Researcher: The target is a MoaD/ThiS family protein from Bacteroidota.

Target sequence: MKVNYFGEIADITGKTSDDVVLNNASVSALLAYLASTFNLLSDDIHIAVNHQLVSKEKEIQLTDTDEIAVLSPFAGG

Starting minibinder: HLSPEERLELFYDIQLAKTARAYEASKEALAKETDPENRAILERVVRNFKNLYKIIESYKEAGITDPPKEITETFQSILELAAKVN

The two are predicted to dock like this:
Amino acid sequence: MKVNYFGEIADITGKTSDDVVLNNASVSALLAYLASTFNLLSDDIHIAVNHQLVSKEKEIQLTDTDEIAVLSPFAGG
Amino acid sequence: HLSPEERLELFYDIQLAKTARAYEASKEALAKETDPENRAILERVVRNFKNLYKIIESYKEAGITDPPKEITETFQSILELAAKVN
């Protein structure tokens, strides 16, 4: 599945997109991939599926046709 | 009549313009400030508005259709930080 990186995330990964193959394609599995591959921890990112932000705590299954975006969260002061 | 896509783009452009103006205003305030504690606060304010602007840009680029309430909440939080300047 295609994963797109935006803003600071693109700088950290050195990529604007990534072709990711996951054994159990879920948001949880994607978070584990990002942590292991780029040291991007759950608190450091937001995930969007098909242009909608998703809860990292819900089990959401992903398909090869889903558009995935990884973005920085909003930070206060 | 604006399409949903045009309304979303307008929302992002308004937030970007508002944040850019706040960033520039905070830089002007910092340039005039001489008190070390006030300068430290204003340096955080300037940095936080700059970071907020960049994040809003990234969400617009990603086409996020449900922009989070945190855009407005973060902007307000930075204003509250700025209000601590004596």

Modeller: All structures and binding effects here are predicted rather than measured, and may be mistaken.

Researcher: Should I prioritize R44A/E61I/G63P when choosing which binders to make?

Modeller: No, predicted binding falls far below that of the starting design, our incumbent. Originally, binder Glu61 in helix 2 rests against target Phe6, the binder's loop residue Gly63 grazes target His51, and its Arg44 makes no steady contact. The variant has no reliable placement on the target. Proline may distort the loop, but the mutations cannot be judged separately.

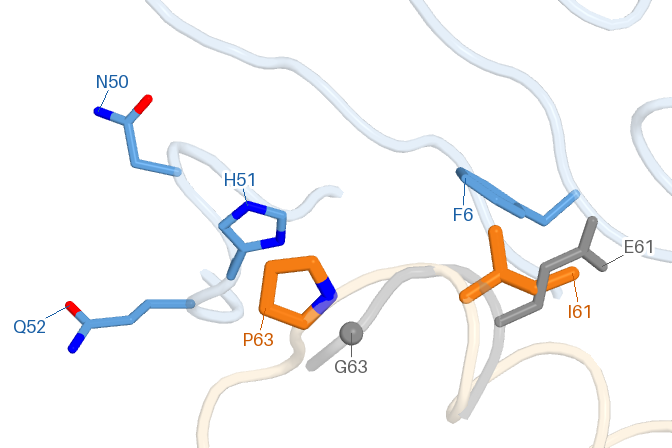
E61I/G63P overlaid on the earlier pose near target Phe6 and His51, with old side chains gray, new ones orange and target residues blue. Only one of the repeated predictions is pictured each time, with dashes for its possible hydrogen bonds; a bond that most other predictions lack is treated as absent in the text.

Researcher: Describe the change in predicted affinity resulting from S58V/Y59F/E61I.

Modeller: Predicted affinity falls sharply, and no dependable complex emerges. In the incumbent's helix 2, Ser58 and Glu61 touch target Phe6, while Tyr59 hydrogen-bonds to target His46 and the backbone of Ser72. Phenylalanine lacks the hydroxyl for those bonds, a plausible cost, though the other mutations may contribute.

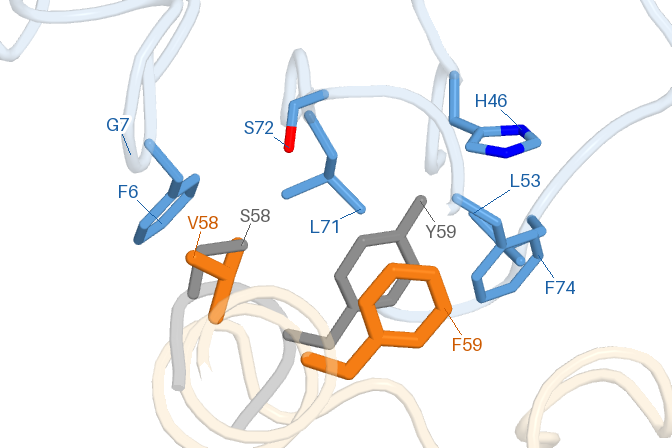
S58V/Y59F with target Phe6, His46, Ser72 and Phe74.

Researcher: Is binding better after I55T/S58A/D66N, or not?

Modeller: Better, yes, in the prediction, and this becomes the incumbent. Binder Thr55 and Ala58 retain the contacts with target Phe74 and Phe6, respectively. In the binder's loop, Asn66 keeps aspartate's hydrogen bond to the backbone of target Leu53 and adds packing against Gln52 and Leu53. A neutral amide may settle there more easily than a charge, but the gain belongs to the trio.

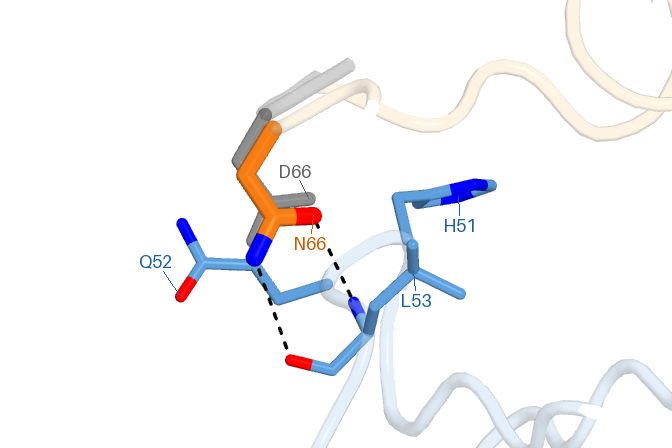
D66N with target His51, Gln52 and Leu53.

Researcher: True or false: T55F/A58S/E70M would cost the binder some of its binding.

Modeller: True, the predicted loss is large. Binder Phe55 reaches target Pro73 as well as Phe74, binder Met70 stays on Phe74, and Ser58 only brushes target Phe6. Despite new contacts elsewhere, binder Ile56, Tyr59 and Pro68 all lose target Phe74. The bulky ring at 55 may disturb how its neighbours surround that residue.

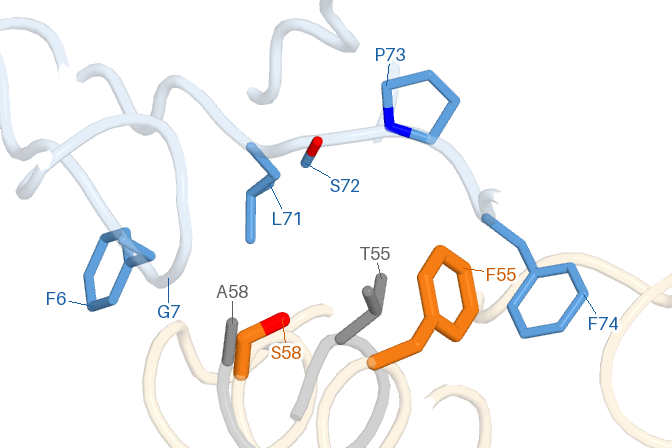
T55F/A58S with target Phe6, Pro73 and Phe74.

Researcher: Is T55I/A62F/N66W predicted to improve on the incumbent?

Modeller: No, it is a big step backward. Binder Phe62 extends beyond alanine's partners, target Phe6 and His51, to Ala48 and Glu67 through Ala69, while binder Ile55 adds target Ser72. However, binder Trp66 loses the hydrogen bond to target Leu53, and binder Ile64 leaves target His51. The added bulk seems to come at the expense of the loop's fit.

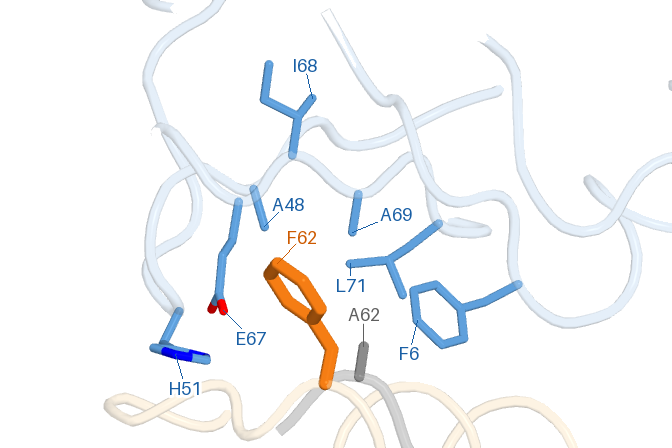
A62F with target Phe6, Ala48, His51 and Ala69.

Researcher: Should L52E/I56W/G63M be a priority?

Modeller: No, expected binding drops steeply, with no trustworthy docking arrangement. The incumbent's Leu52 and Ile56, in helix 2, lie against target Phe74. This variant puts a charge and a much larger ring there while replacing the binder's flexible loop glycine. Any of these could be responsible.

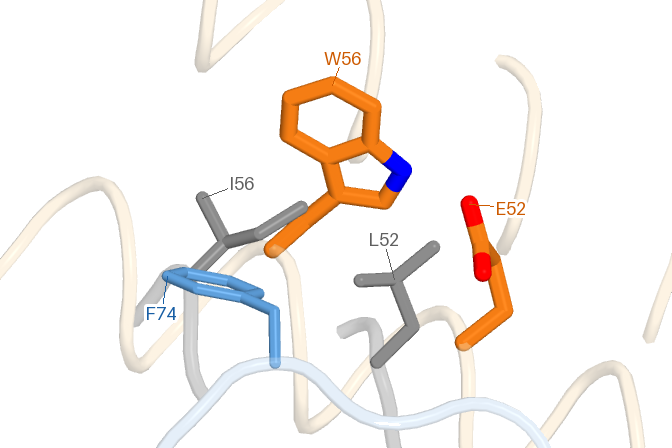
L52E/I56W overlaid on the earlier pose beside target Phe74.

Researcher: How does predicted affinity change with I64N?

Modeller: It falls a long way. The binder's loop residue Ile64 nestles among target His51, Leu53 and Leu71, and with asparagine the binder cannot be placed confidently. As this mutation comes alone, it suggests that the largely greasy patch needs a nonpolar partner.

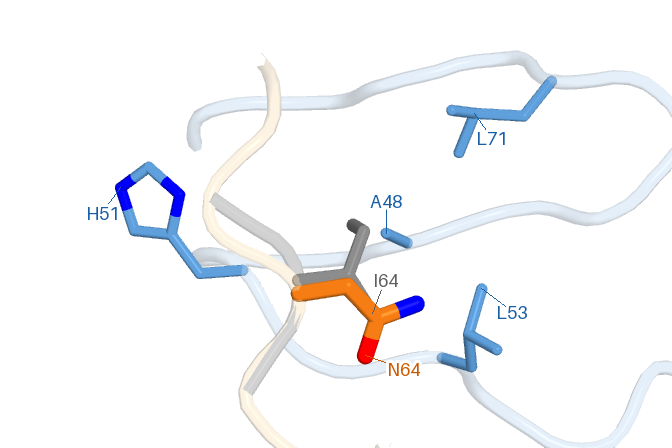
I64N overlaid on the earlier pose near target His51, Leu53 and Leu71.

Researcher: Is binding better after A62L, or not?

Modeller: It is predicted to be much worse. Binder Ala62, at the end of helix 2, touches target Phe6 while its backbone hydrogen-bonds to target His51. Leucine leaves the complex uncertain. It is nonpolar too, so size is the likely problem where the backbone approaches the target so closely.

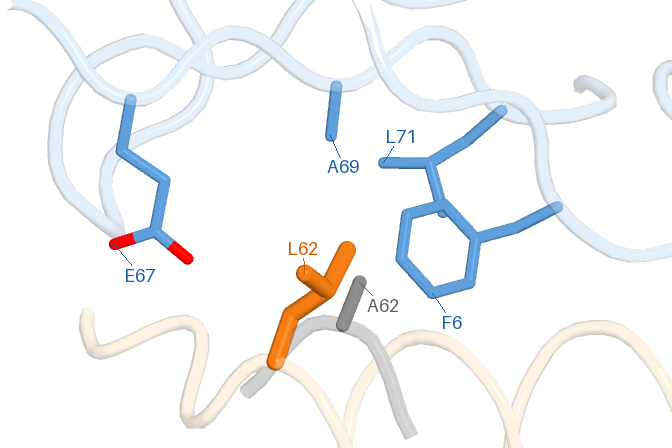
A62L with target Phe6, Glu67, Ala69 and Leu71.

Researcher: True or false: N48Y/E70H/I71L would weaken binding.

Modeller: True, computed binding declines. Binder Asn48 in helix 2 rests against target Gly77, whereas tyrosine only skims Gly76 and Gly77. In the binder's helix 3, His70 and Leu71 still meet target Phe74. The looser contact at 48 may matter, as may altered shapes around that ring.

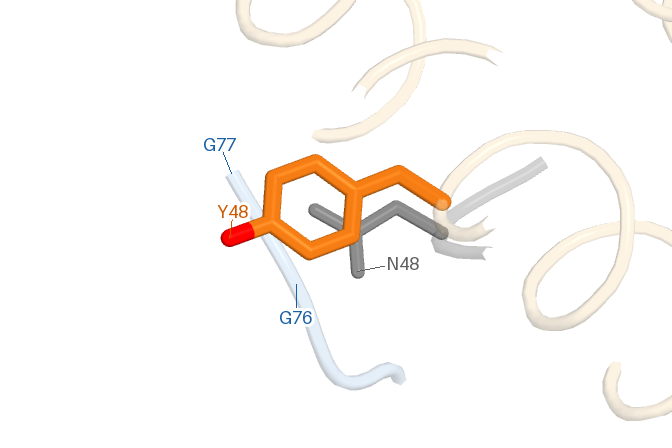
N48Y with target Gly76 and Gly77.

Researcher: Is the I64H variant predicted to be an improvement on the incumbent?

Modeller: No, it is a major setback. Isoleucine's packing against target His51, Leu53 and Leu71 again gives way to an unresolved complex. Histidine and asparagine differ in shape but are both polar, which strengthens the case for a hydrophobic side chain at binder position 64.

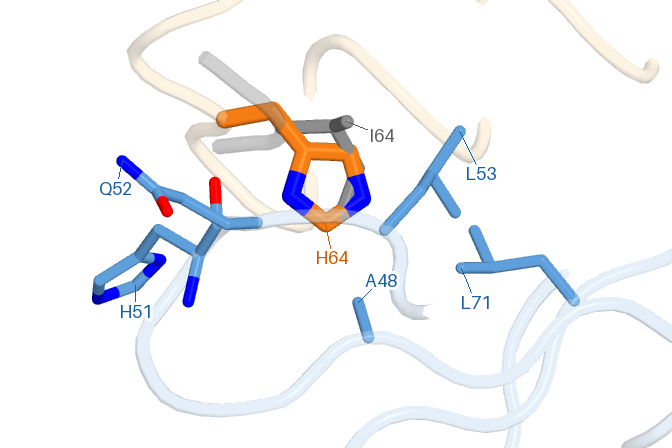
I64H with target Ala48, His51, Leu53 and Leu71.

Researcher: Should I prioritize making T55V?

Modeller: No, deprioritize it; predicted binding falls. Both threonine and valine touch target Phe74, so the contacts do not explain the loss. The two are similar in size, with a methyl replacing a hydroxyl, so threonine's polarity may be useful here.

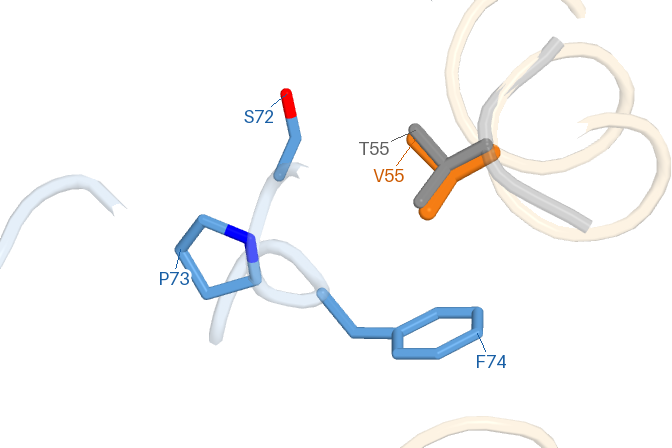
T55V with target Ser72, Pro73 and Phe74.

Researcher: Describe what I71M does to predicted affinity.

Modeller: Predicted affinity rises, and this variant becomes the incumbent. Binder position 71 in helix 3 meets target Phe74 before and after. With no new partner to account for the gain, my inference is that methionine's longer, flexible chain fits the aromatic ring better than branched isoleucine.

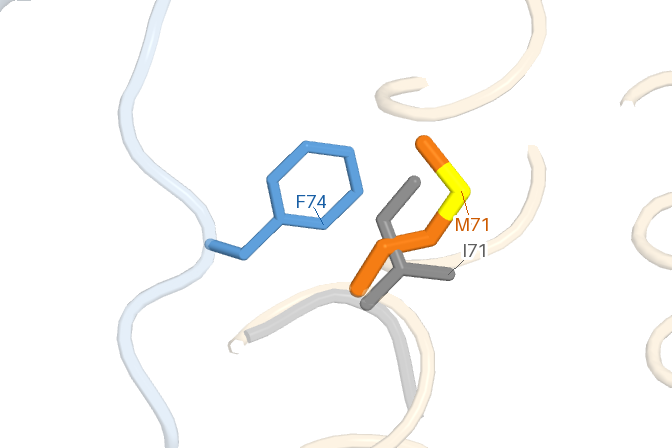
I71M with target Phe74.

Researcher: Does A58T/T65K/M71I bind better, or not?

Modeller: No, it is modelled as worse. Binder Thr58 only grazes target Phe6, where alanine was in firm contact. Binder Lys65 keeps the backbone-to-backbone hydrogen bond with target His51, but trades threonine's side-chain bond for packing. The variant also undoes the favorable I71M, so neither other mutation is necessarily at fault.

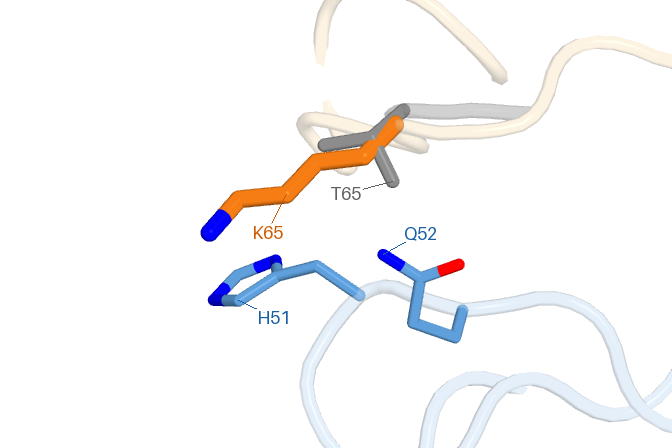
T65K with target His51 and Gln52.

Researcher: True or false: N48H/A58V/A62W would cost some binding to the target.

Modeller: True, a great deal of predicted binding goes. Binder His48 settles against target Gly77, Val58 keeps target Phe6, and Trp62 adds target Asn4, Glu67 and Ala69. Binder Glu61, however, loses target Phe6. Although not isolated here, tryptophan fits the pattern of leucine and phenylalanine: position 62 appears to suit a small residue.

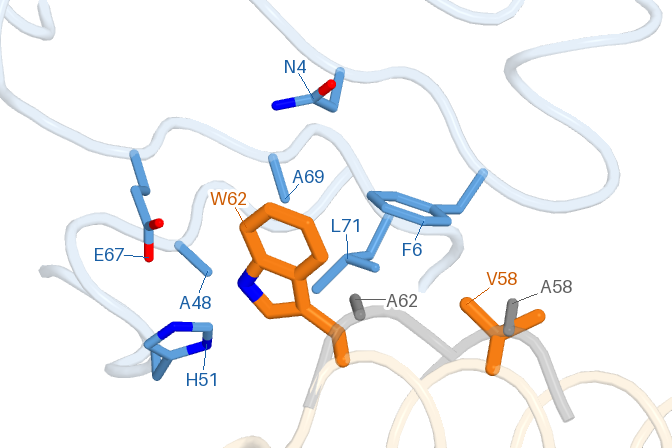
A58V/A62W with target Asn4, Phe6, His51 and Glu67.

Researcher: Is L52H expected to improve on the incumbent?

Modeller: No, they are predicted to be roughly equal, and the incumbent keeps leucine. Histidine lies against target Phe74 as leucine does. Binder position 52 therefore seems to tolerate a polar ring, unlike position 64.

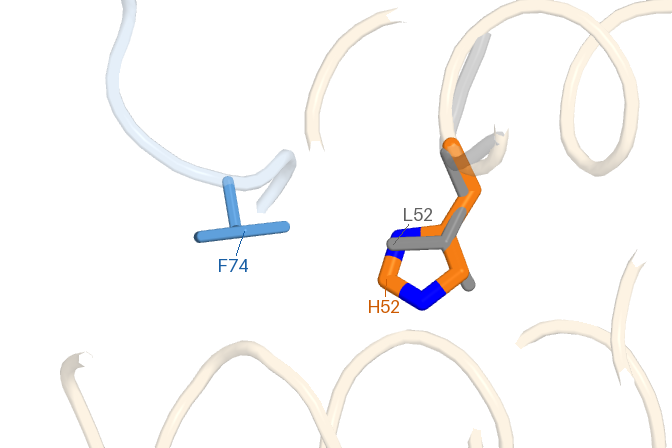
L52H with target Phe74.

Researcher: When choosing binders to make, should I favor T65R/M71V/T74Y?

Modeller: No, computed binding falls. Binder Tyr74 in helix 3 spreads over target Phe74, Ala75 and Gly76, where threonine made little contact, and binder Asn66 gains a hydrogen bond to target Gln52. But binder Arg65 gives up the side-chain bond to the backbone of target His51, and Val71 offers target Phe74 a shorter chain. Those changes may outweigh the additions.

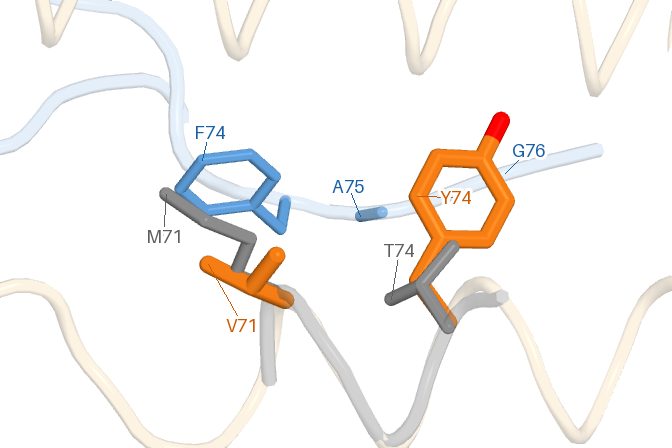
M71V/T74Y with target Phe74, Ala75 and Gly76.

Researcher: What change in predicted affinity results from T55V/T65E/M71I?

Modeller: Predicted affinity falls. Binder Glu65 keeps its backbone pairing with target His51 and exchanges threonine's side-chain bond for one to target Gln52. Binder Val55 and Ile71 still touch target Phe74, yet each is the poorer choice when compared singly. They could explain the decline, leaving glutamate's effect unknown.

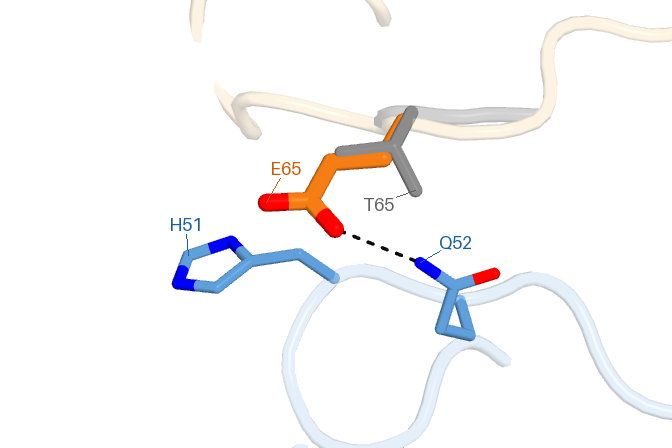
T65E with target His51 and Gln52.

Researcher: Which design is best overall?

Modeller: The incumbent carrying I55T/S58A/D66N/I71M. It is predicted to bind far better than the start, with a confidently modelled interface.

Final sequence: HLSPEERLELFYDIQLAKTARAYEASKEALAKETDPENRAILERVVRNFKNLYKTIEAYKEAGITNPPKEMTETFQSILELAAKVN

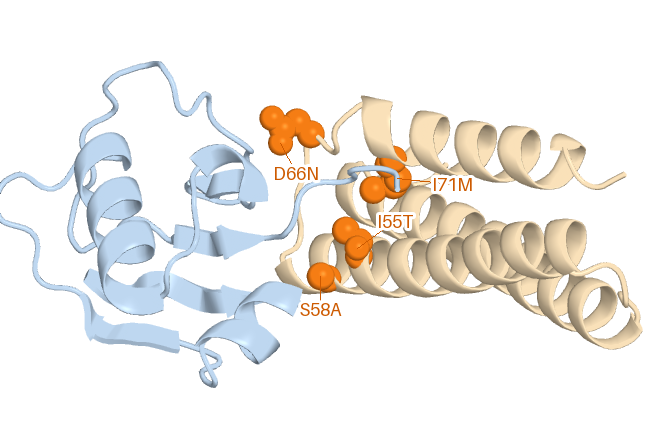
The final complex, with the target pale blue, the binder pale orange and the I55T/S58A/D66N/I71M side chains as orange spheres.

Researcher: What does this target want from a binder?

Modeller: The predictions favor a mostly nonpolar cradle for target Phe74, formed by binder Leu52, Thr55, Ile56, Tyr59, Pro68 and Met71. Methionine is preferred to isoleucine at 71 and threonine to valine at 55, while 52 also accepts histidine. Binder Tyr59 looks worth keeping for its hydrogen bonds to target His46 and Ser72, though it is never changed alone.

Against target Phe6, they favor small binder residues: alanine at 62 and, less certainly, at 58. Along target His51 to Leu53, they favor a binder loop with hydrophobic Ile64, followed by Thr65 and Asn66 bonding to the target's backbone. The evidence for that pair comes only from combined mutations.

The predictions argue against polar residues at binder position 64 and bulk at 62. They also caution against adding large aromatic rings merely to cover more of the target, since variants that extend their reach this way still lose predicted affinity.